# Side-chain substitutions in a nanobody against an iron-only hydrogenase system regulator

A binder to this site must cover the nonpolar parts of a largely helical surface while accommodating the acidic and basic side chains among them. The target is the iron-only hydrogenase system regulator from Eubacteriales, and the binder is a 121-residue nanobody. All structures and effects on binding described here come from structure prediction, with no laboratory measurement behind them.

Target sequence: MSAEVENRIAVISIIIEELKNAGRINELLSENAEHIIGRMGIPHRHRDLSIICIVLDAPMDVVSSLSGKIGMIDGVTSKTVTGKKSYKNQKPF

Starting nanobody: QVQLQESGGGLVQPGGSLRLSCAASGRLSSDYYVSWFRQAPGKEREFVAVANRRATKTFYADSVQGRFTVSRDDAKNTVYLQMNSLKPEDTAVYYCAIEDRSGGRIISTYWGQGTQVTVSA

In silico complex, binder last:
Amino acid sequence: MSAEVENRIAVISIIIEELKNAGRINELLSENAEHIIGRMGIPHRHRDLSIICIVLDAPMDVVSSLSGKIGMIDGVTSKTVTGKKSYKNQKPF
Amino acid sequence: QVQLQESGGGLVQPGGSLRLSCAASGRLSSDYYVSWFRQAPGKEREFVAVANRRATKTFYADSVQGRFTVSRDDAKNTVYLQMNSLKPEDTAVYYCAIEDRSGGRIISTYWGQGTQVTVSA
């Protein structure tokens, strides 16, 4: 990646309907934990599914790659919304 | 250290096909992702496709879905991007990237040098 990378804000909504694949989702999120600024999870056991929403502050390459890796998992539905504004890669504090 | 080399780019007419190759040398773990990105002049680099190590699971950007296919050759440790029904909008430098992983952690991300694809009427 280049030394001058700009970040975007993105939201990924994930519905896991084949819970055997939840472990793979959690691995992907853990691998990108440094870019996740918010996360909500609902284990909806009544219907044997789980719902996850994450908020990212990350380069678009990272957002796109994570979205694609999630999208290739069977029994998972996801959608990614990306903000239009870019931010210079600097500490949030 | 892992080195990646893309090849197979060139000049092609609209509607034509090209197959890009990404050859990896060096040691990779048993668990990695291969991705393709592209960058047109004056534009941000954009995602094209991602696959797991064996290319049994894949995902494509909407702009290439149904036209591009990732595959691999186990014997050659090479991943391919088959590009069909090419359009002028596909003109870009194409990069492969490998995210090498172990134990649920990214060890390293490696990038190739890129290969030029030009689709011109």

Numbering is sequential along each chain and follows no antibody scheme.

In the starting model, binder Tyr33 (CDR1) and Val50, Lys57 and Phe59 (CDR2) gather around target Met72. Binder Glu99 and Arg101 (CDR3) form salt bridges, the former with target Lys69 and the latter with target Glu27 and Glu31. Framework residues Phe37, Arg45 and Phe47 meet the target around Asp61 and Ser64, while binder Glu44 pairs with target Arg8. Each candidate is built from the running best and compared with it.

## 1. Y33K+T58V

Binder Tyr33 rests against target Leu28, Lys69 and Met72, while Thr58 in CDR2 only grazes that methionine. The calculation strongly disfavors the candidate, and the starting design remains the running best. No reliable complex is predicted. Placing a positive charge near target Lys69 at the expense of an aromatic ring is a plausible cause, although the substitutions are not separated.

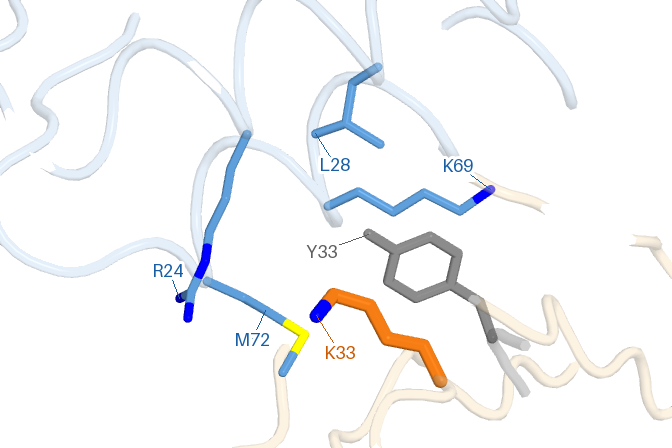
Y33K beside target Arg24, Leu28, Lys69 and Met72, with the old side chain gray, the new one orange and target residues blue in all close-ups. The close-ups each come from a single predicted structure, whose polar contacts are dashed; the discussion ignores those that don't recur across predictions.

## 2. T58I

Binder Thr58, in marginal contact with target Met72, is replaced alone. The modelled interaction gets stronger, and T58I is carried forward. Ile58 touches the methionine just as lightly, so the contacts do not explain the gain.

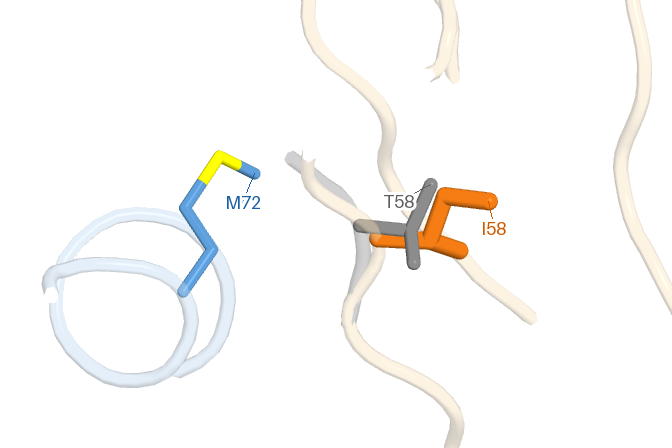
T58I with target Met72.

## 3. Y33G+S35H

In CDR1, Tyr33 covers target Leu28, Lys69 and Met72, and Ser35 brushes target Ser65. The modelled interaction gets much weaker, and neither substitution is kept. The nanobody cannot be placed with confidence. Glycine removes the ring's packing surface and histidine may crowd the target helix, so either could be responsible.

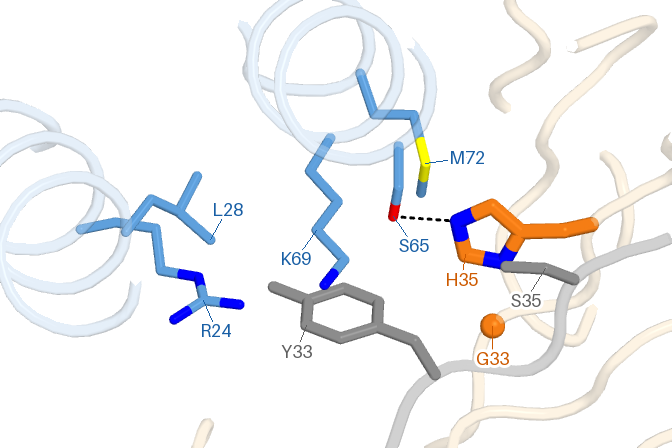
Y33G+S35H with target Arg24, Leu28, Ser65, Lys69 and Met72.

## 4. F59L+I106L

Phe59 in CDR2 lies over target Gly68, Gly71 and Met72, and Ile106 in CDR3 leans on target Glu31. The pair is disfavored by the calculation and set aside.

Binder Leu106 still meets Glu31, but Leu59 reaches only Gly68. Elsewhere, binder Asp31 gains a salt bridge to target Arg24, while the bridges to target Arg8 and Glu27 disappear. Glycines leave a helix backbone exposed, and a flat ring may cover it better than leucine, though the loss cannot be assigned to position 59 alone.

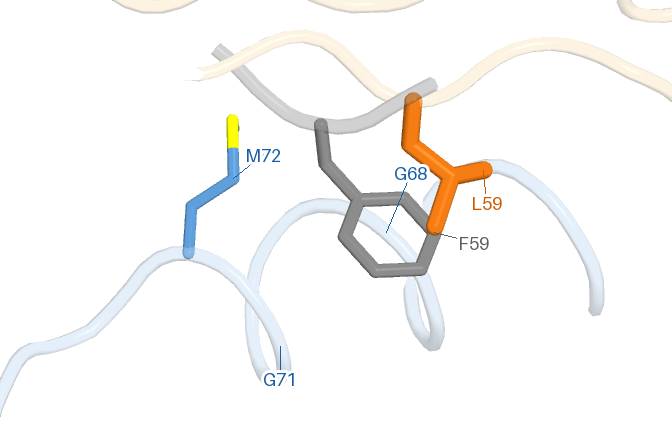
F59L with target Gly68, Gly71 and Met72.

## 5. Y33F

This substitution removes only the hydroxyl of binder Tyr33, which contacts target Leu28, Lys69 and Met72. The modelled interaction gets weaker, so the running best keeps tyrosine. No dependable binding geometry emerges. The hydroxyl appears to help in this sequence context, but the contacts do not show how.

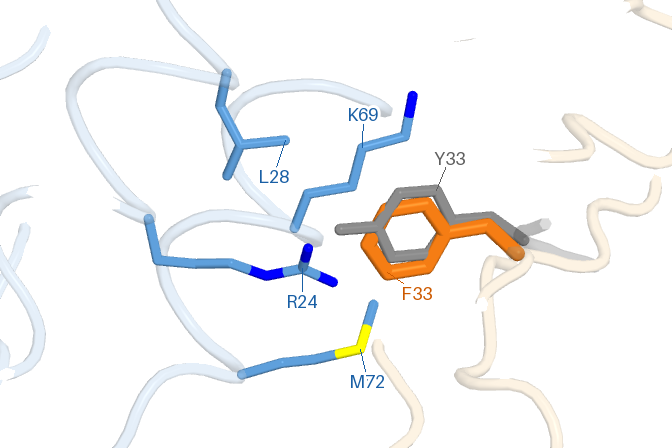
Y33F with target Arg24, Leu28, Lys69 and Met72.

## 6. V50W+A51V+G104W

In CDR2, Val50 sits against target Gly68, Lys69 and Met72, and Ala51 just reaches Met72. Gly104 in CDR3 skims target Glu27 and Glu31. The calculation heavily disfavors the combination, which is dropped. Its placement on the target is uncertain. All three substitutions add bulk, and tryptophan at the already packed position 50 is one possible source of crowding.

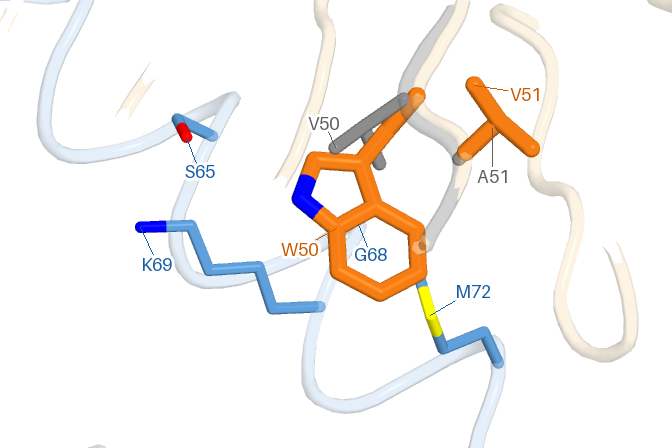
V50W+A51V, with the variant overlaid on the earlier design's pose, beside target Ser65, Gly68, Lys69 and Met72.

## 7. E99D+R101W+T109K

All three positions lie in CDR3. Glu99 pairs with target Lys69, Arg101 pairs with target Glu27 and Glu31, and Thr109 has no persistent partner. The modelled interaction gets much stronger, and this candidate becomes the running best.

The nanobody shifts on the target. Its Asp99 keeps the bridge to Lys69, its Trp101 lies against Arg24, Glu27 and Leu28, and its Lys109 takes over the pairing with Glu31. Binder Asp31 also gains a bridge to target Arg24, and binder Glu44 trades target Arg8 for the backbone of Glu6. Binder Tyr33 and Phe59 release target Leu28 and Gly71, respectively. The set probably succeeds by adding a broad nonpolar contact while keeping nearby charges paired, but individual contributions are unresolved.

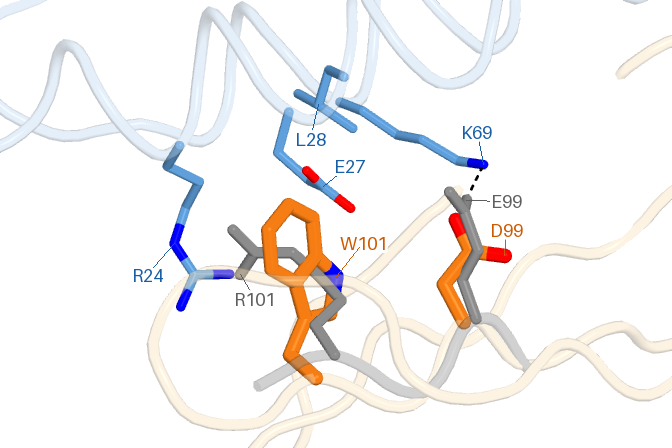
R101W+E99D, with the old binder overlaid on the new pose, beside target Arg24, Glu27, Leu28 and Lys69.

## 8. A51L

Ala51 in CDR2 makes only glancing contact with target Met72. Leucine here is disfavored by the calculation, and alanine stays. The larger side chain adds no packing against the target, and neighboring binder Val50 loses contact with target Lys69. The extra volume may disturb the local fit of CDR2.

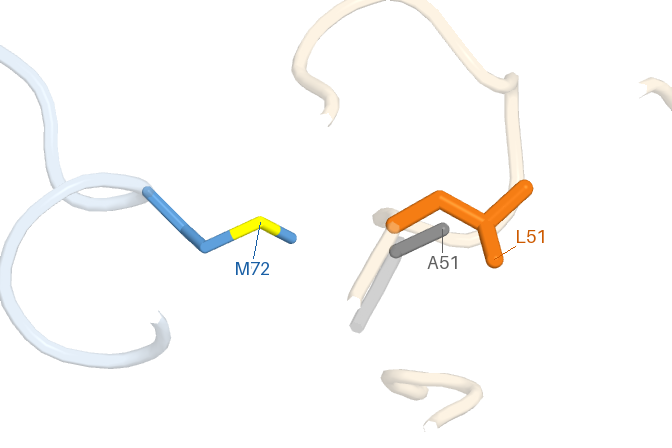
A51L with target Met72.

## 9. I106F

Binder Ile106 now contacts target Glu27 and Glu31, and its backbone forms a hydrogen bond to Glu27. With phenylalanine the modelled interaction gets weaker, leaving the running best unchanged.

Phe106 retains the hydrogen bond and the Glu31 contact, but neither it nor binder Arg105 rests against Glu27. Target Glu31 also loses its bridge to binder Lys109 and lies near the like charge of binder Asp99. The ring seems to upset charge pairing across the loop.

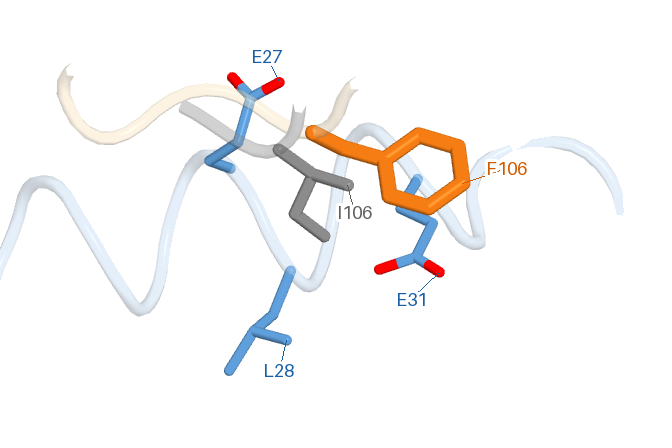
I106F with target Glu27, Leu28 and Glu31.

## 10. K57V+F59H+D99W

Binder Lys57 lies along target Met72 and pairs with Asp74, binder Phe59 covers target Gly68, and binder Asp99 pairs with target Lys69. Strongly disfavored by the calculation, the candidate is discarded. It yields no trustworthy complex. Removing the charged partners of both Asp74 and Lys69 is a likely cost, though the more polar ring at position 59 may also contribute.

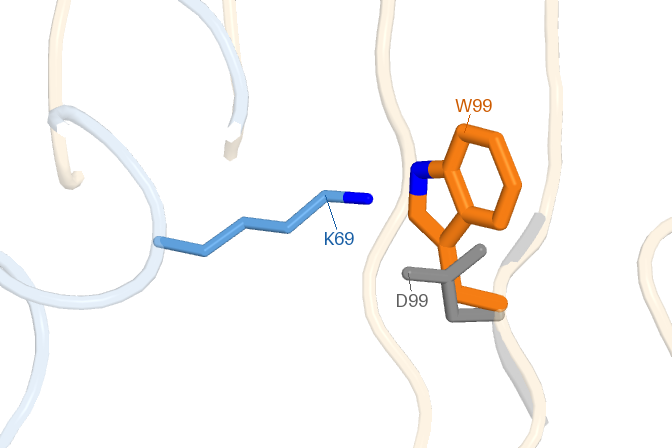
D99W, with the variant overlaid on the earlier design's pose, beside target Lys69.

## 11. I106Y

Tyrosine replaces binder Ile106, which touches target Glu27 and Glu31 and hydrogen-bonds to Glu27 through its backbone. The modelled interaction gets much weaker, and isoleucine is retained. Tyr106 holds no consistent target contact, and binder Arg105 loses its packing against Glu27. Together with I106F, this suggests that an aromatic ring fits poorly where the loop meets these glutamates.

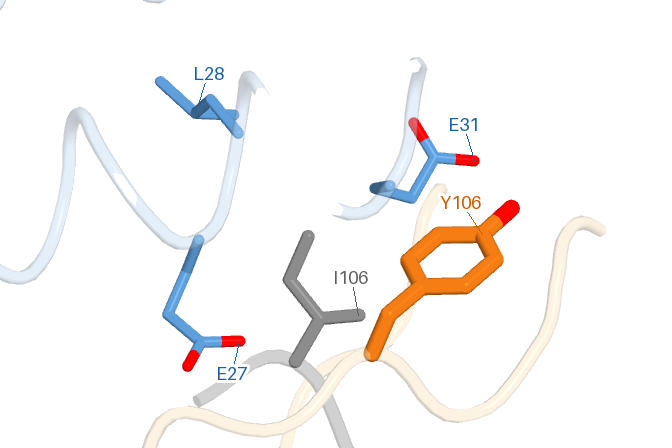
I106Y with target Glu27, Leu28 and Glu31.

## 12. Y33F+R54A

In the running best, binder Tyr33 hydrogen-bonds to target Arg24 and contacts Lys69 and Met72. Arg54 in CDR2 has no regular contact with the target. The calculation favors the pair, and both substitutions are carried forward.

Phe33 keeps the packing on Lys69 and Met72 without the hydrogen bond, and binder Val50 loses contact with Lys69. These changes do not account for the gain. Y33F alone is disfavored in candidate 5, so the difference may lie in R54A, in the remodelled CDR3 and shifted pose, or in both.

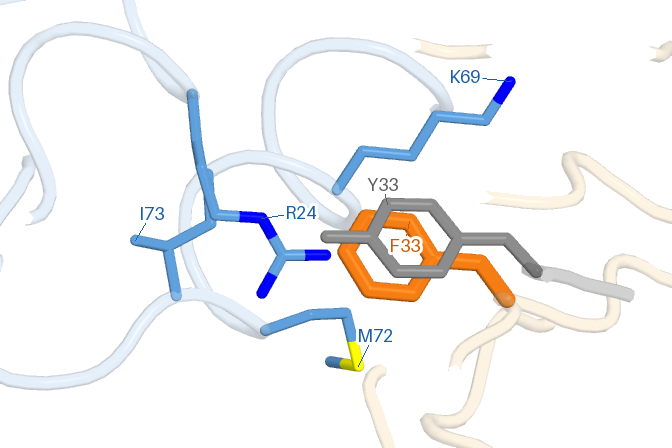
Y33F with target Arg24, Lys69, Met72 and Ile73.

## 13. F33L+W101S

Binder Phe33 covers target Lys69 and Met72, while binder Trp101 spans target Arg24, Glu27 and Leu28. The modelled interaction becomes far weaker, and both rings stay in the running best. The prediction settles on no clear arrangement. Loss of aromatic surface against both helices is the likely reason, with the share of each position unknown.

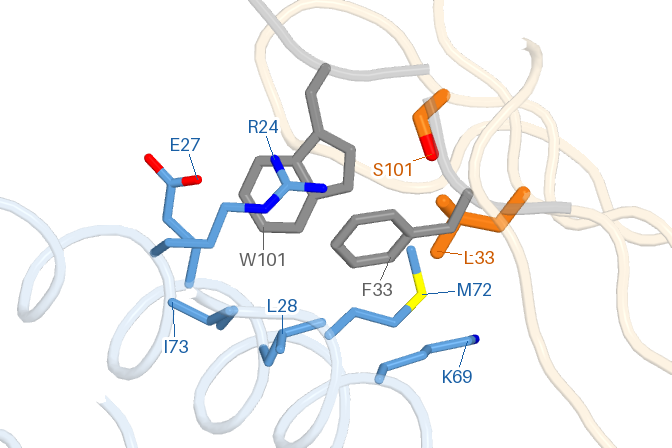
F33L+W101S with target Arg24, Glu27, Leu28, Lys69, Met72 and Ile73.

## 14. F33I+N52Y+F59W

Binder Phe33 contacts target Lys69 and Met72. In CDR2, Asn52 lightly touches target Met72 and Phe59 sits over target Gly68. The calculation disfavors this candidate by a wide margin, and it is not kept. No bound structure is predicted with confidence. Losing the ring at position 33, crowding from the larger CDR2 residues, or both could explain this.

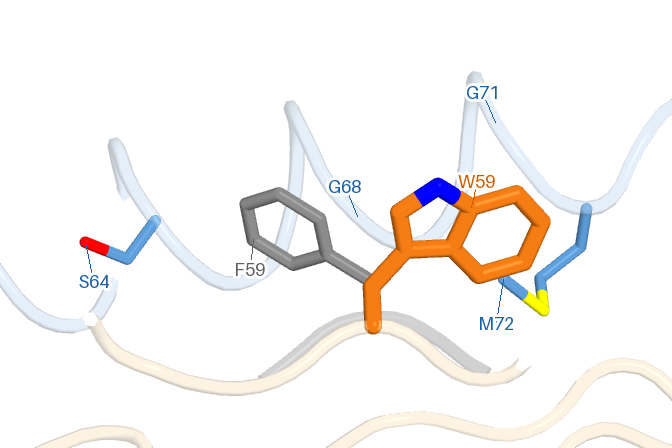
F59W, with the variant overlaid on the earlier design's pose, beside target Ser64, Gly68, Gly71 and Met72.

## 15. R105H

Arg105 in CDR3 lies against target Glu27 and forms a salt bridge with it. The modelled interaction is essentially unchanged, so the running best keeps arginine. His105 preserves the packing and supplies a hydrogen bond in place of the bridge, suggesting that a polar partner can suffice here without a full positive charge.

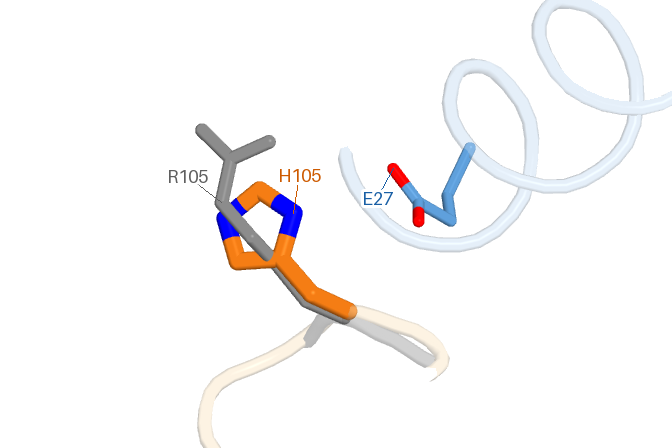
R105H with target Glu27.

## 16. A51G+D99N+G104R

Binder Ala51 grazes target Met72, binder Asp99 pairs with target Lys69, and binder Gly104 skirts target Gly23, Arg24 and Glu27. The combination is strongly disfavored by the calculation and is not adopted. Its binding geometry is unresolved. Asparagine removes the charge facing Lys69, arginine may be crowded or repelled near Arg24, and glycine may loosen CDR2, but none is tested alone.

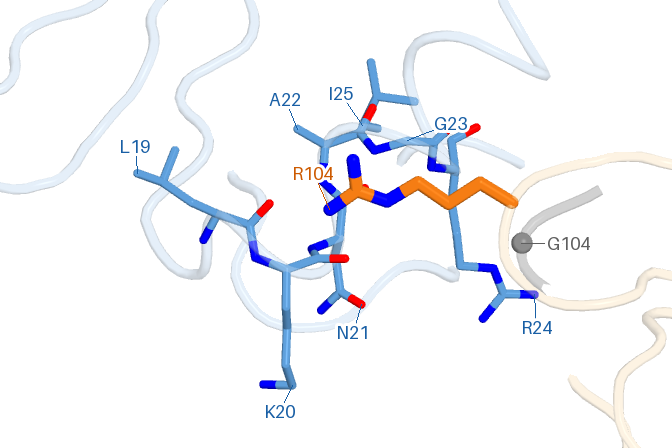
G104R, with the variant overlaid on the earlier design's pose, beside target Leu19, Lys20, Asn21, Ala22, Gly23, Arg24 and Ile25.

## The final design and what the predictions favor

The best design overall is candidate 12, which differs from the start by Y33F+R54A+T58I+E99D+R101W+T109K. Its modelled interaction is much stronger than that of the starting nanobody, and its interface is predicted with confidence.

Final nanobody: QVQLQESGGGLVQPGGSLRLSCAASGRLSSDYFVSWFRQAPGKEREFVAVANRAATKIFYADSVQGRFTVSRDDAKNTVYLQMNSLKPEDTAVYYCAIDDWSGGRIISKYWGQGTQVTVSA

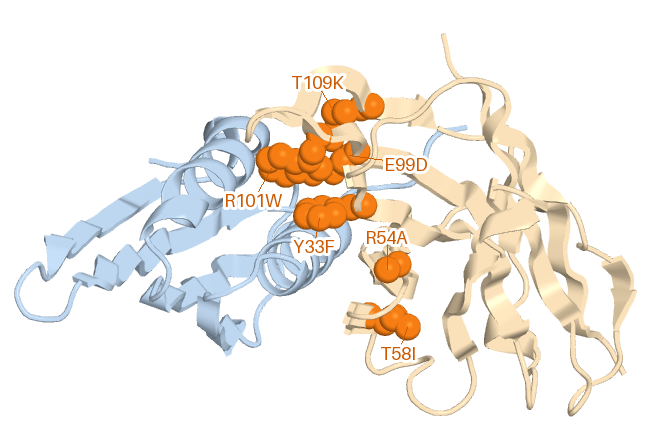
The whole final complex, with the target pale blue, the binder pale orange and side chains that differ from the start as orange spheres.

The predictions favor a binder that lays aromatic side chains on the target helices: Trp101 against target Arg24, Glu27 and Leu28, Phe59 over target Gly68, and a ring at position 33 against target Lys69 and Met72. Whether that ring is better as tyrosine or phenylalanine may depend on the surrounding sequence. Aliphatic residues complete the packing, with binder Val50 at target Gly68 and Met72 and binder Ile106 at target Glu27 and Glu31. Isoleucine is also favored over threonine at binder position 58, for no evident contact reason.

Around this core, the favored design matches the target's charges. Binder Asp31 and Asp99 face target Arg24 and Lys69, while binder Arg45, Lys57 and Lys109 face target Asp61, Asp74 and Glu31, respectively. At binder position 105, either arginine or histidine serves target Glu27.

The clearest things to avoid in the binder, according to the predictions, are phenylalanine or tyrosine at position 106 and leucine at position 51. With less certainty, because the evidence comes from combined substitutions, they also argue against removing the rings at 33, 59 and 101, neutralizing Asp99, or adding bulk at 50 and 104.